Interviewer: What chemical problem does this site pose for a binder?

Designer: It mixes positive charge with exposed hydrophobic surface. The target is an HxlR family transcriptional regulator from Bacteroidota, and the site spans helices, strands and loops where arginines lie among phenylalanines and aliphatic side chains. The binder, a nanobody, has to cover nonpolar groups without stranding charges away from water. Every structure and binding outcome here is a computed prediction, and none comes from an experiment.

Interviewer: The target sequence is: MPFTHHNGPKPTPAQCYNKLNAAGDALYVIGGKWRLRIIIALAEGHKRFNEIQRAIHGISARVLSNELKELEINGFLIRKVYTDFPVSIEYELTPYSDTLSPVIESLISWGEMHRQTIMHSEKPEAIATPVLEEIL

The starting nanobody is: EVQLVESGGGLVQPGGSLTLSCAASGFTDDIYFMAWYRQAPGKKRELVAGIDHDGEIAYDDSVKGRFTISRDNAKNSVYLQMNSLRAEDTAVYYCARQSLADPRPGPYVWGQGTLVTVSS

Backbone model:
């Protein structure tokens, strides 16, 4: 339901409180500049620390290490040590990370739309005015 | 400038114990894996135990329950407590370190090794 339209019953104070708490819980665990991008890099097949770091432009080794630790604590990945010589240390998504798939898909879709909006705003001013659609 | 120095090897009877030490100096990386490897005559070098910068530990199955790896951050040192030693544990034991941010596979800084001989 679009935020700019007032169809249907108004949420109660309790319903508003519950939505804010749910969003807060989600952002506490998966919010920030790096965490979902790390999960995307792992889902795309990057497994070693240096591979993940190279896939995410601008992340430092210290920040990546801290974010990987937090993701492991929250149950989204595990660190595996393969003991055959030479030793390989890999990060692997857990099945629980699959619960984030709809969130990540929505984030990417919105980001692509938003990027296109910005790119058209840098050309002729054809996109300056938002148009409200009628909802019934 | 970077250096790993092992100590603690020697001759011990089966069932005995030894503690190996590895002192690291000159390293500026803080995202790493340090490990003990061993190489017996005519065999390939193999991992014994390792510990990373977060304290996460890995053991080879052949030493689980008998060997314990630990780390002293203040001394920048890693230790291998070897208990219930067997003749097949006879090898040169090497300390090794790798930066996890380096794309090269495996460790690329090695100590000189310390000999452990288990014989009756």
């Amino acid at each position: 339901m679009p935020f700019t339209h007032h169809n249907g019953p108004k949420p109660t104070p309790a319903q508003c409180y519950n939505k804010l708490n749910a969003a807060g819980d989600a952002l506490y665990v998966i919010g920030g500049k790096w965490r979902l991008r790390i999960i995307i890099a792992l889902a795309e097949g990057h497994k070693r620390f240096n591979e993940i770091q190279r896939a995410i432009h601008g992340i430092s080794a210290r920040v990546l290490s801290n974010e990987l630790k937090e993701l492991e604590i929250n149950g989204f990945l595990i660190r595996k040590v393969y003991t055959d010589f030479p030793v390989s240390i890999e990060y692997e998504l857990t099945p629980y990370s699959d619960t984030l798939s709809p969130v990540i898909e929505s984030l990417i879709s919105w980001g692509e739309m938003h990027r296109q909006t910005i790119m058209h705003s840098e050309k002729p001013e054809a996109i300056a005015t938002p148009v409200l659609e009628e909802i019934l | 400038e970077v250096q790993l120095v092992e100590s603690g090897g020697g001759l011990v009877q089966p069932g005995g114990s030894l503690t190996l030490s590895c002192a690291a100096s000159g390293f500026t990386d803080d995202i790493y894996f340090m490990a003990w490897y061993r190489q017996a005559p005519g065999k390939k070098r193999e991992l014994v135990a390792g510990i990373d910068h977060d304290g996460e530990i890995a053991y080879d199955d052949s030493v689980k329950g008998r060997f314990t790896i630990s780390r002293d951050n203040a001394k920048n040192s890693v230790y291998l407590q070897m208990n219930s030693l067997r003749a097949e544990d006879t090898a040169v034991y090497y300390c090794a370190r790798q930066s996890l941010a380096d794309p090269r596979p495996g460790p690329y800084v090695w100590g000189q090794g310390t000999l452990v001989t288990v014989s009756s």

Numbering runs sequentially along each chain, without an antibody scheme. How does the first trial, I31W/D54Q in the binder's CDR1 and CDR2, fare?

Designer: It is predicted to bind more weakly than the start. Binder I31 rests against target F49, A61 and S65, while binder D54 forms a salt bridge with target R79. The variant has no reliable modelled placement. Tryptophan may crowd the helical surface, and glutamine gives up a charge, but their effects cannot be separated. The start remains the working design.

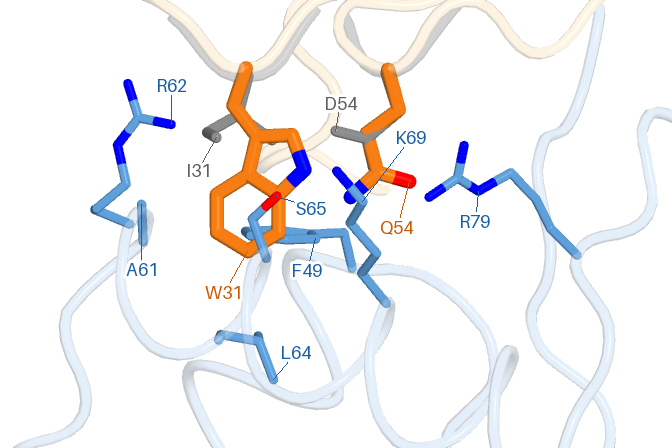
I31W/D54Q laid onto the earlier pose near target F49, A61, S65 and R79, with old side chains gray, new ones orange and target residues blue. In every panel, a dashed line is a polar contact in that particular model; a bond that most other predictions lack is treated as absent in the text.

Interviewer: What about P103D, in CDR3?

Designer: Predicted affinity is lower, so proline stays. The backbone of binder P103 hydrogen-bonds to target R48. An aspartate might seem a natural partner for that arginine, but the variant's contacts are uncertain. One possibility is that proline's rigid ring holds the loop in a shape suited to the bond.

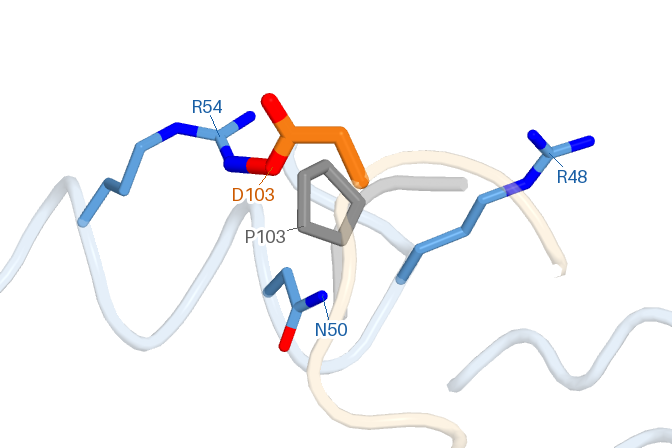
P103D beside target R48, N50 and R54.

Interviewer: And F33L, in CDR1?

Designer: That edit is predicted to diminish binding and is dropped. Binder F33 lies against target V87 and I89, and with leucine the complex is not convincingly placed. Leucine is still hydrophobic, so I infer that this patch favors the reach or flat face of the ring.

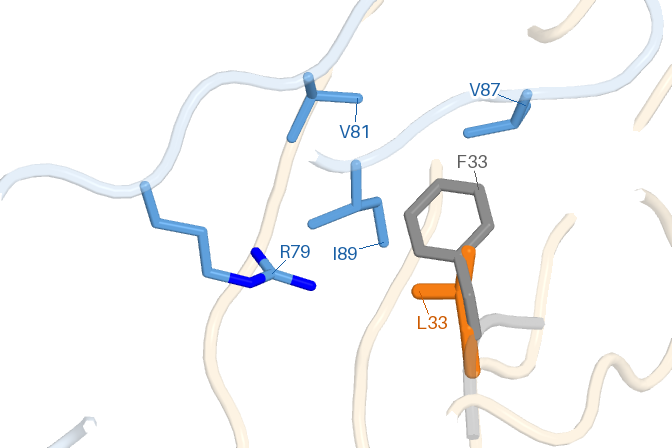
F33L with target V81, V87 and I89.

Interviewer: What does G106E do in CDR3?

Designer: It is predicted to boost binding. Binder G106 only grazes target P86 and V87, whereas glutamate settles against P86. Binder P105 also gains contact with P86, and binder Q98 forms a hydrogen bond to the backbone of target V87. No new salt bridge appears, so the benefit probably comes from a closer fit against this target loop. G106E enters the working design.

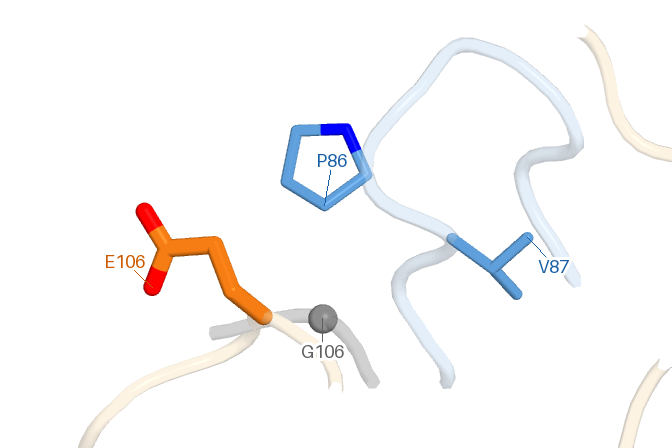
G106E next to target P86 and V87.

Interviewer: How does D30F, in CDR1, compare with that design?

Designer: Its predicted affinity is far lower. Binder D30 makes a salt bridge with R62 on a target helix, and the variant yields no trustworthy pose. Phenylalanine removes the negative charge and adds bulk, either of which could unsettle this contact. The working design keeps D30.

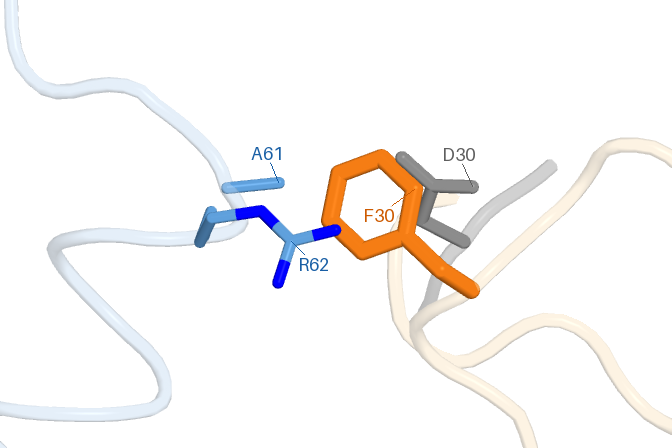
D30F near target A61 and R62.

Interviewer: What happens with D52E/R104S, spanning CDR2 and CDR3?

Designer: Predicted affinity is about the same. Binder E52 preserves aspartate's salt bridge to target R79 and also reaches target I89. Binder R104 merely brushes target R48, and serine makes no lasting contact.

Elsewhere, the binder gains hydrogen bonds from D102 to target N50 and from Y108 to target V87, and Y108 meets target P86. However, binder D54, Q98 and P103 lose their hydrogen bonds to target S65, V87 and R48, respectively. The gains and losses plausibly cancel, and neither edit is carried forward.

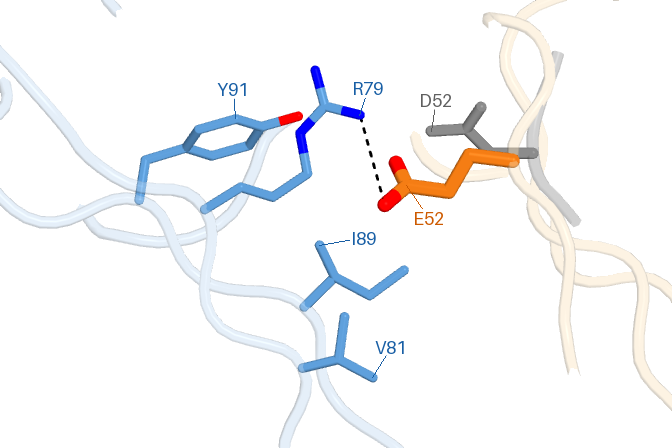
D52E among target R79, V81, I89 and Y91.

Interviewer: And L100A/P107T, both in CDR3?

Designer: This variant is predicted to bind much more weakly and is set aside. Binder L100 nestles against target F49 and I89, with a backbone hydrogen bond to target N50, while binder P107 only skims target F85. The new contacts cannot be assigned reliably. Losing leucine's hydrophobic bulk is a plausible cause, though replacing proline could also loosen the loop.

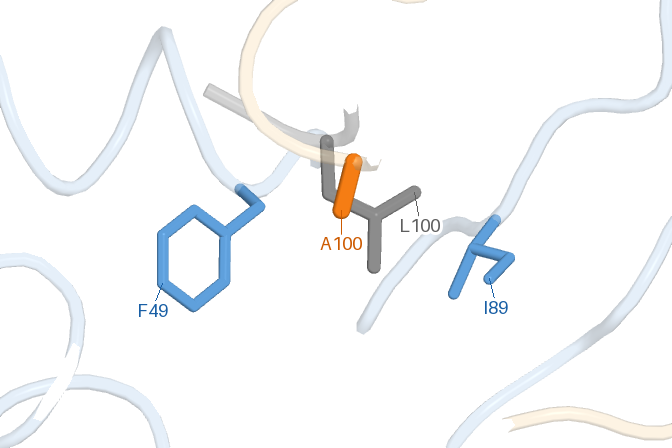
L100A beside target F49 and I89.

Interviewer: What is the outcome for D30Y/D102E, in CDR1 and CDR3?

Designer: Together they are predicted to diminish binding sharply, so neither stays. Tyrosine cannot reproduce the salt bridge from binder D30 to target R62, while binder D102 has only marginal contact with target R48 and N50. No dependable pose emerges. The resemblance to D30F points toward position 30, although a contribution from D102E remains possible.

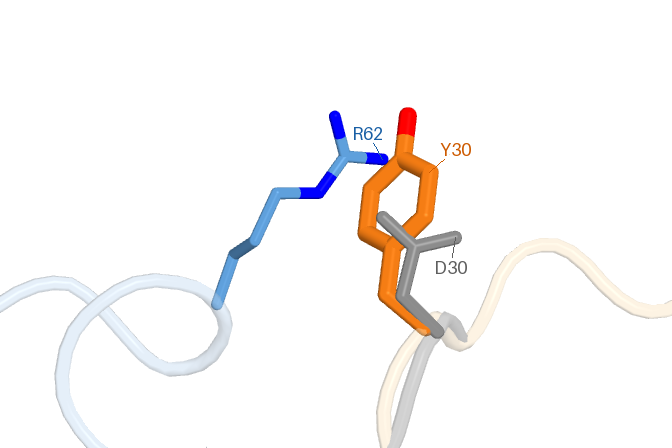
D30Y laid onto the earlier pose beside target R62.

Interviewer: How about I31Y, in CDR1?

Designer: Predicted affinity is much lower, and the edit is discarded. In the working design, binder I31 touches target F49 and A61; with tyrosine, the binding arrangement is unresolved. Taken with the earlier tryptophan variant, this suggests too little room for a large aromatic group against these helices.

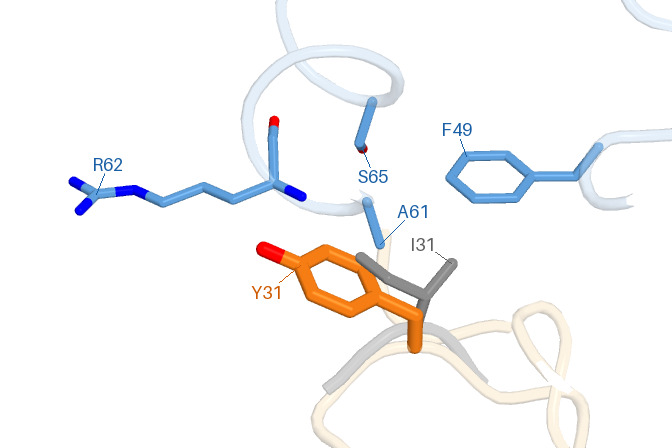
I31Y with target F49, A61, R62 and S65.

Interviewer: What follows from E56M, in CDR2?

Designer: The nanobody is predicted to bind more tightly. Binder E56 has a salt bridge to target K69 in the working design, and methionine trades it for packing against target R79, V81 and I89. Binder D54 loses its hydrogen bond to target S65 but now lies against R79 and regains that salt bridge. The bond from binder Q98 to target V87 disappears.

A flexible nonpolar chain seems to suit this strand surface. Glutamate also sits near the like-charged target E72 in the starting model, so its charge may be a mixed blessing. E56M joins G106E in the working design.

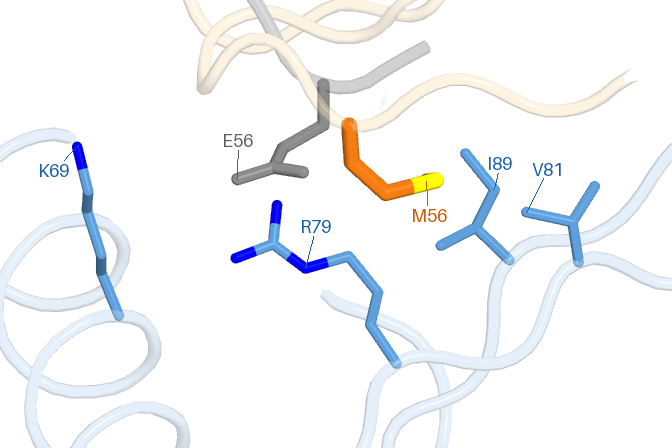
E56M among target K69, R79, V81 and I89.

Interviewer: And I31V, in CDR1?

Designer: It is predicted to bind more weakly, so the working design is unchanged. Binder V31 retains isoleucine's contacts with target F49 and A61 and even adds S65. Valine is one carbon smaller, but the contacts do not explain the decline.

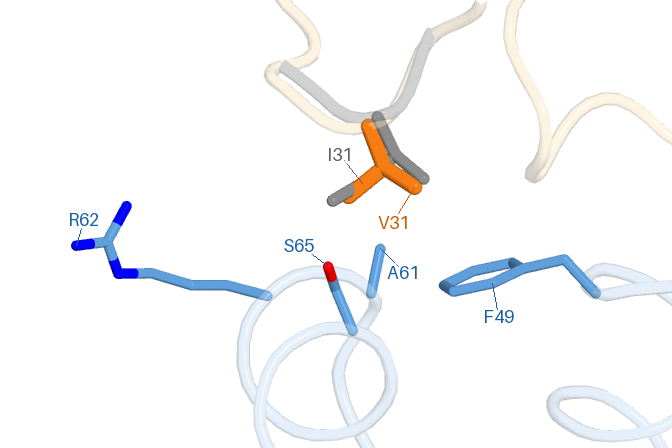
I31V near target F49, A61, R62 and S65.

Interviewer: Where does D52E/L100F, in CDR2 and CDR3, come out?

Designer: Far lower in predicted affinity, and the pair is not kept. Beforehand, binder D52 pairs with target R79 and binder L100 leans on target I89; afterward, the placement is too uncertain to interpret. Since D52E is tolerated alongside R104S, I suspect the rigid ring fits poorly at position 100, but this trial does not isolate it.

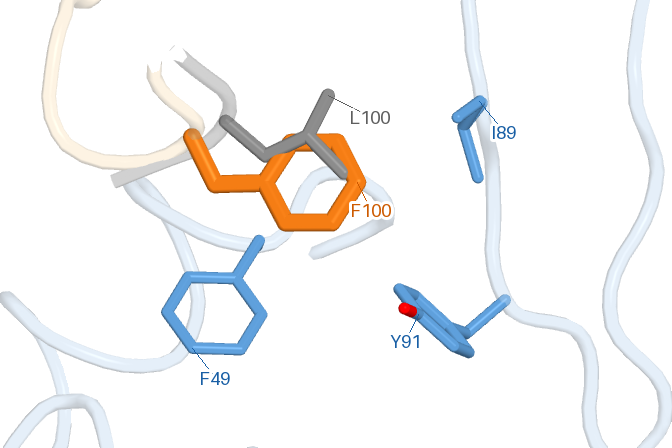
L100F beside target F49, I89 and Y91.

Interviewer: What does A101R do in CDR3?

Designer: It is predicted to diminish binding greatly. Binder A101 sits against target F49. Arginine keeps that contact and extends to target A61, while binder P107 gains contact with target F85. Those additions do not account for the result. Placing a positive charge against a nonpolar patch on an already basic surface may be costly. Alanine stays.

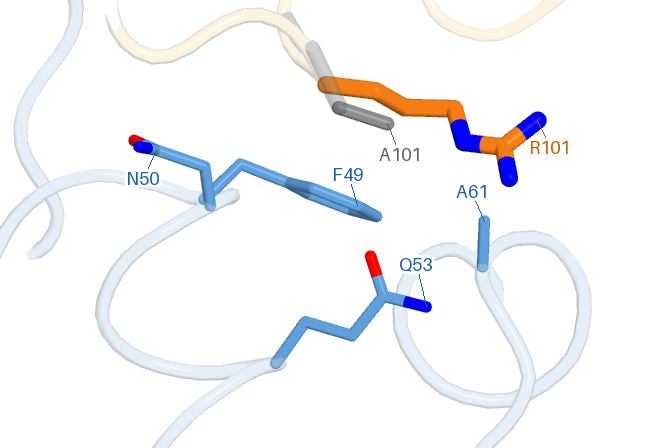
A101R with target F49, N50, Q53 and A61.

Interviewer: How does I31V/D52E, in CDR1 and CDR2, fare?

Designer: Predicted affinity is higher, and both edits enter the working design. Binder V31 touches target F49 and A61 as isoleucine does, and binder E52 keeps the salt bridge to target R79 while adding contact with I89. Binder H53 now rests on target S65, binder P107 meets target F85, and binder Q98 recovers its bond to target V87. Binder D54 and L100 give up packing against target R79 and I89, respectively.

I31V alone lowers predicted affinity on the same background, so D52E helps when valine is present. Yet D52E/R104S is neutral on an earlier background. Perhaps the shorter side chain and longer acid together let the nanobody seat differently.

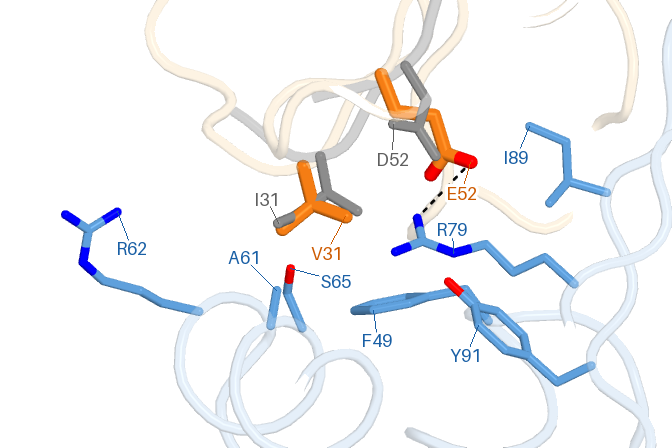
I31V/D52E with target F49, A61, R79 and I89.

Interviewer: And A58F/Y108V, in CDR2 and CDR3?

Designer: That variant is predicted to bind more weakly and is not adopted. Binder F58 keeps alanine's contact with target V81 and adds T83, while binder V108 reaches target F85, where tyrosine has no stable contact. Binder L100 regains target I89, and the backbone of binder D102 bonds to target N50. However, binder Y37, H53 and L100 lose packing against target V87, S65 and F49, respectively. The new contacts may displace more useful ones, though neither edit can be singled out.

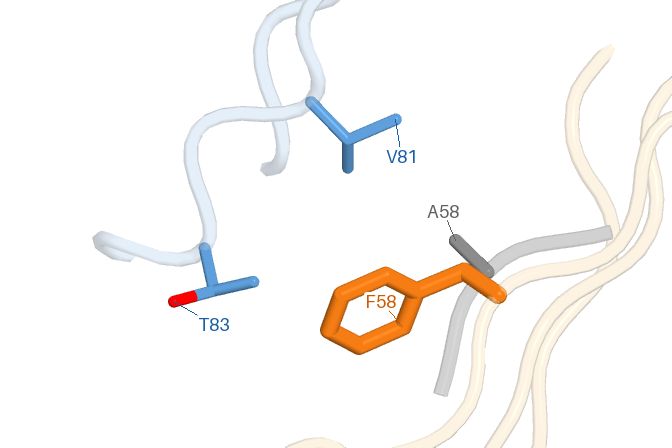
A58F next to target V81 and T83.

Interviewer: Which design is best overall?

Designer: The one carrying I31V/D52E/E56M/G106E. It is predicted to bind far more tightly than the start, with moderate confidence in the modelled interface. Its sequence is: EVQLVESGGGLVQPGGSLTLSCAASGFTDDVYFMAWYRQAPGKKRELVAGIEHDGMIAYDDSVKGRFTISRDNAKNSVYLQMNSLRAEDTAVYYCARQSLADPRPEPYVWGQGTLVTVSS

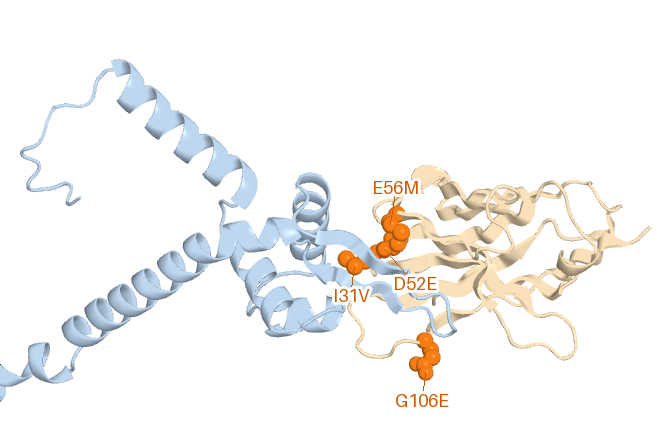
The final complex, with the target pale blue, the binder pale orange and side chains that differ from the start as orange spheres.

Interviewer: What does this target want from a binder?

Designer: The predictions favor acids facing particular arginines: binder D30 at target R62, and binder E52 and D54 at target R79. They favor nonpolar cover for the strands and adjoining loop, with binder F33 on target V87 and I89, binder M56 and A58 on target V81, and framework Y37, L47 and W110 across target T83, F85 and V87.

Around target F49, they favor modest aliphatic groups: binder L100, A101 and V31, the last only alongside E52. Hydrogen bonds from binder H53, Q98 and the P103 backbone complete the fit. Binder E106 may help by shaping CDR3, since its neighbors P105 and P107 do the packing in the final model.

The predictions argue against aromatics at binder positions 30 and 31, arginine at 101, leucine at 33, aspartate at 103 and, less certainly, resizing L100. They favor matching each patch's shape and charge, because added contacts alone do not ensure higher predicted affinity.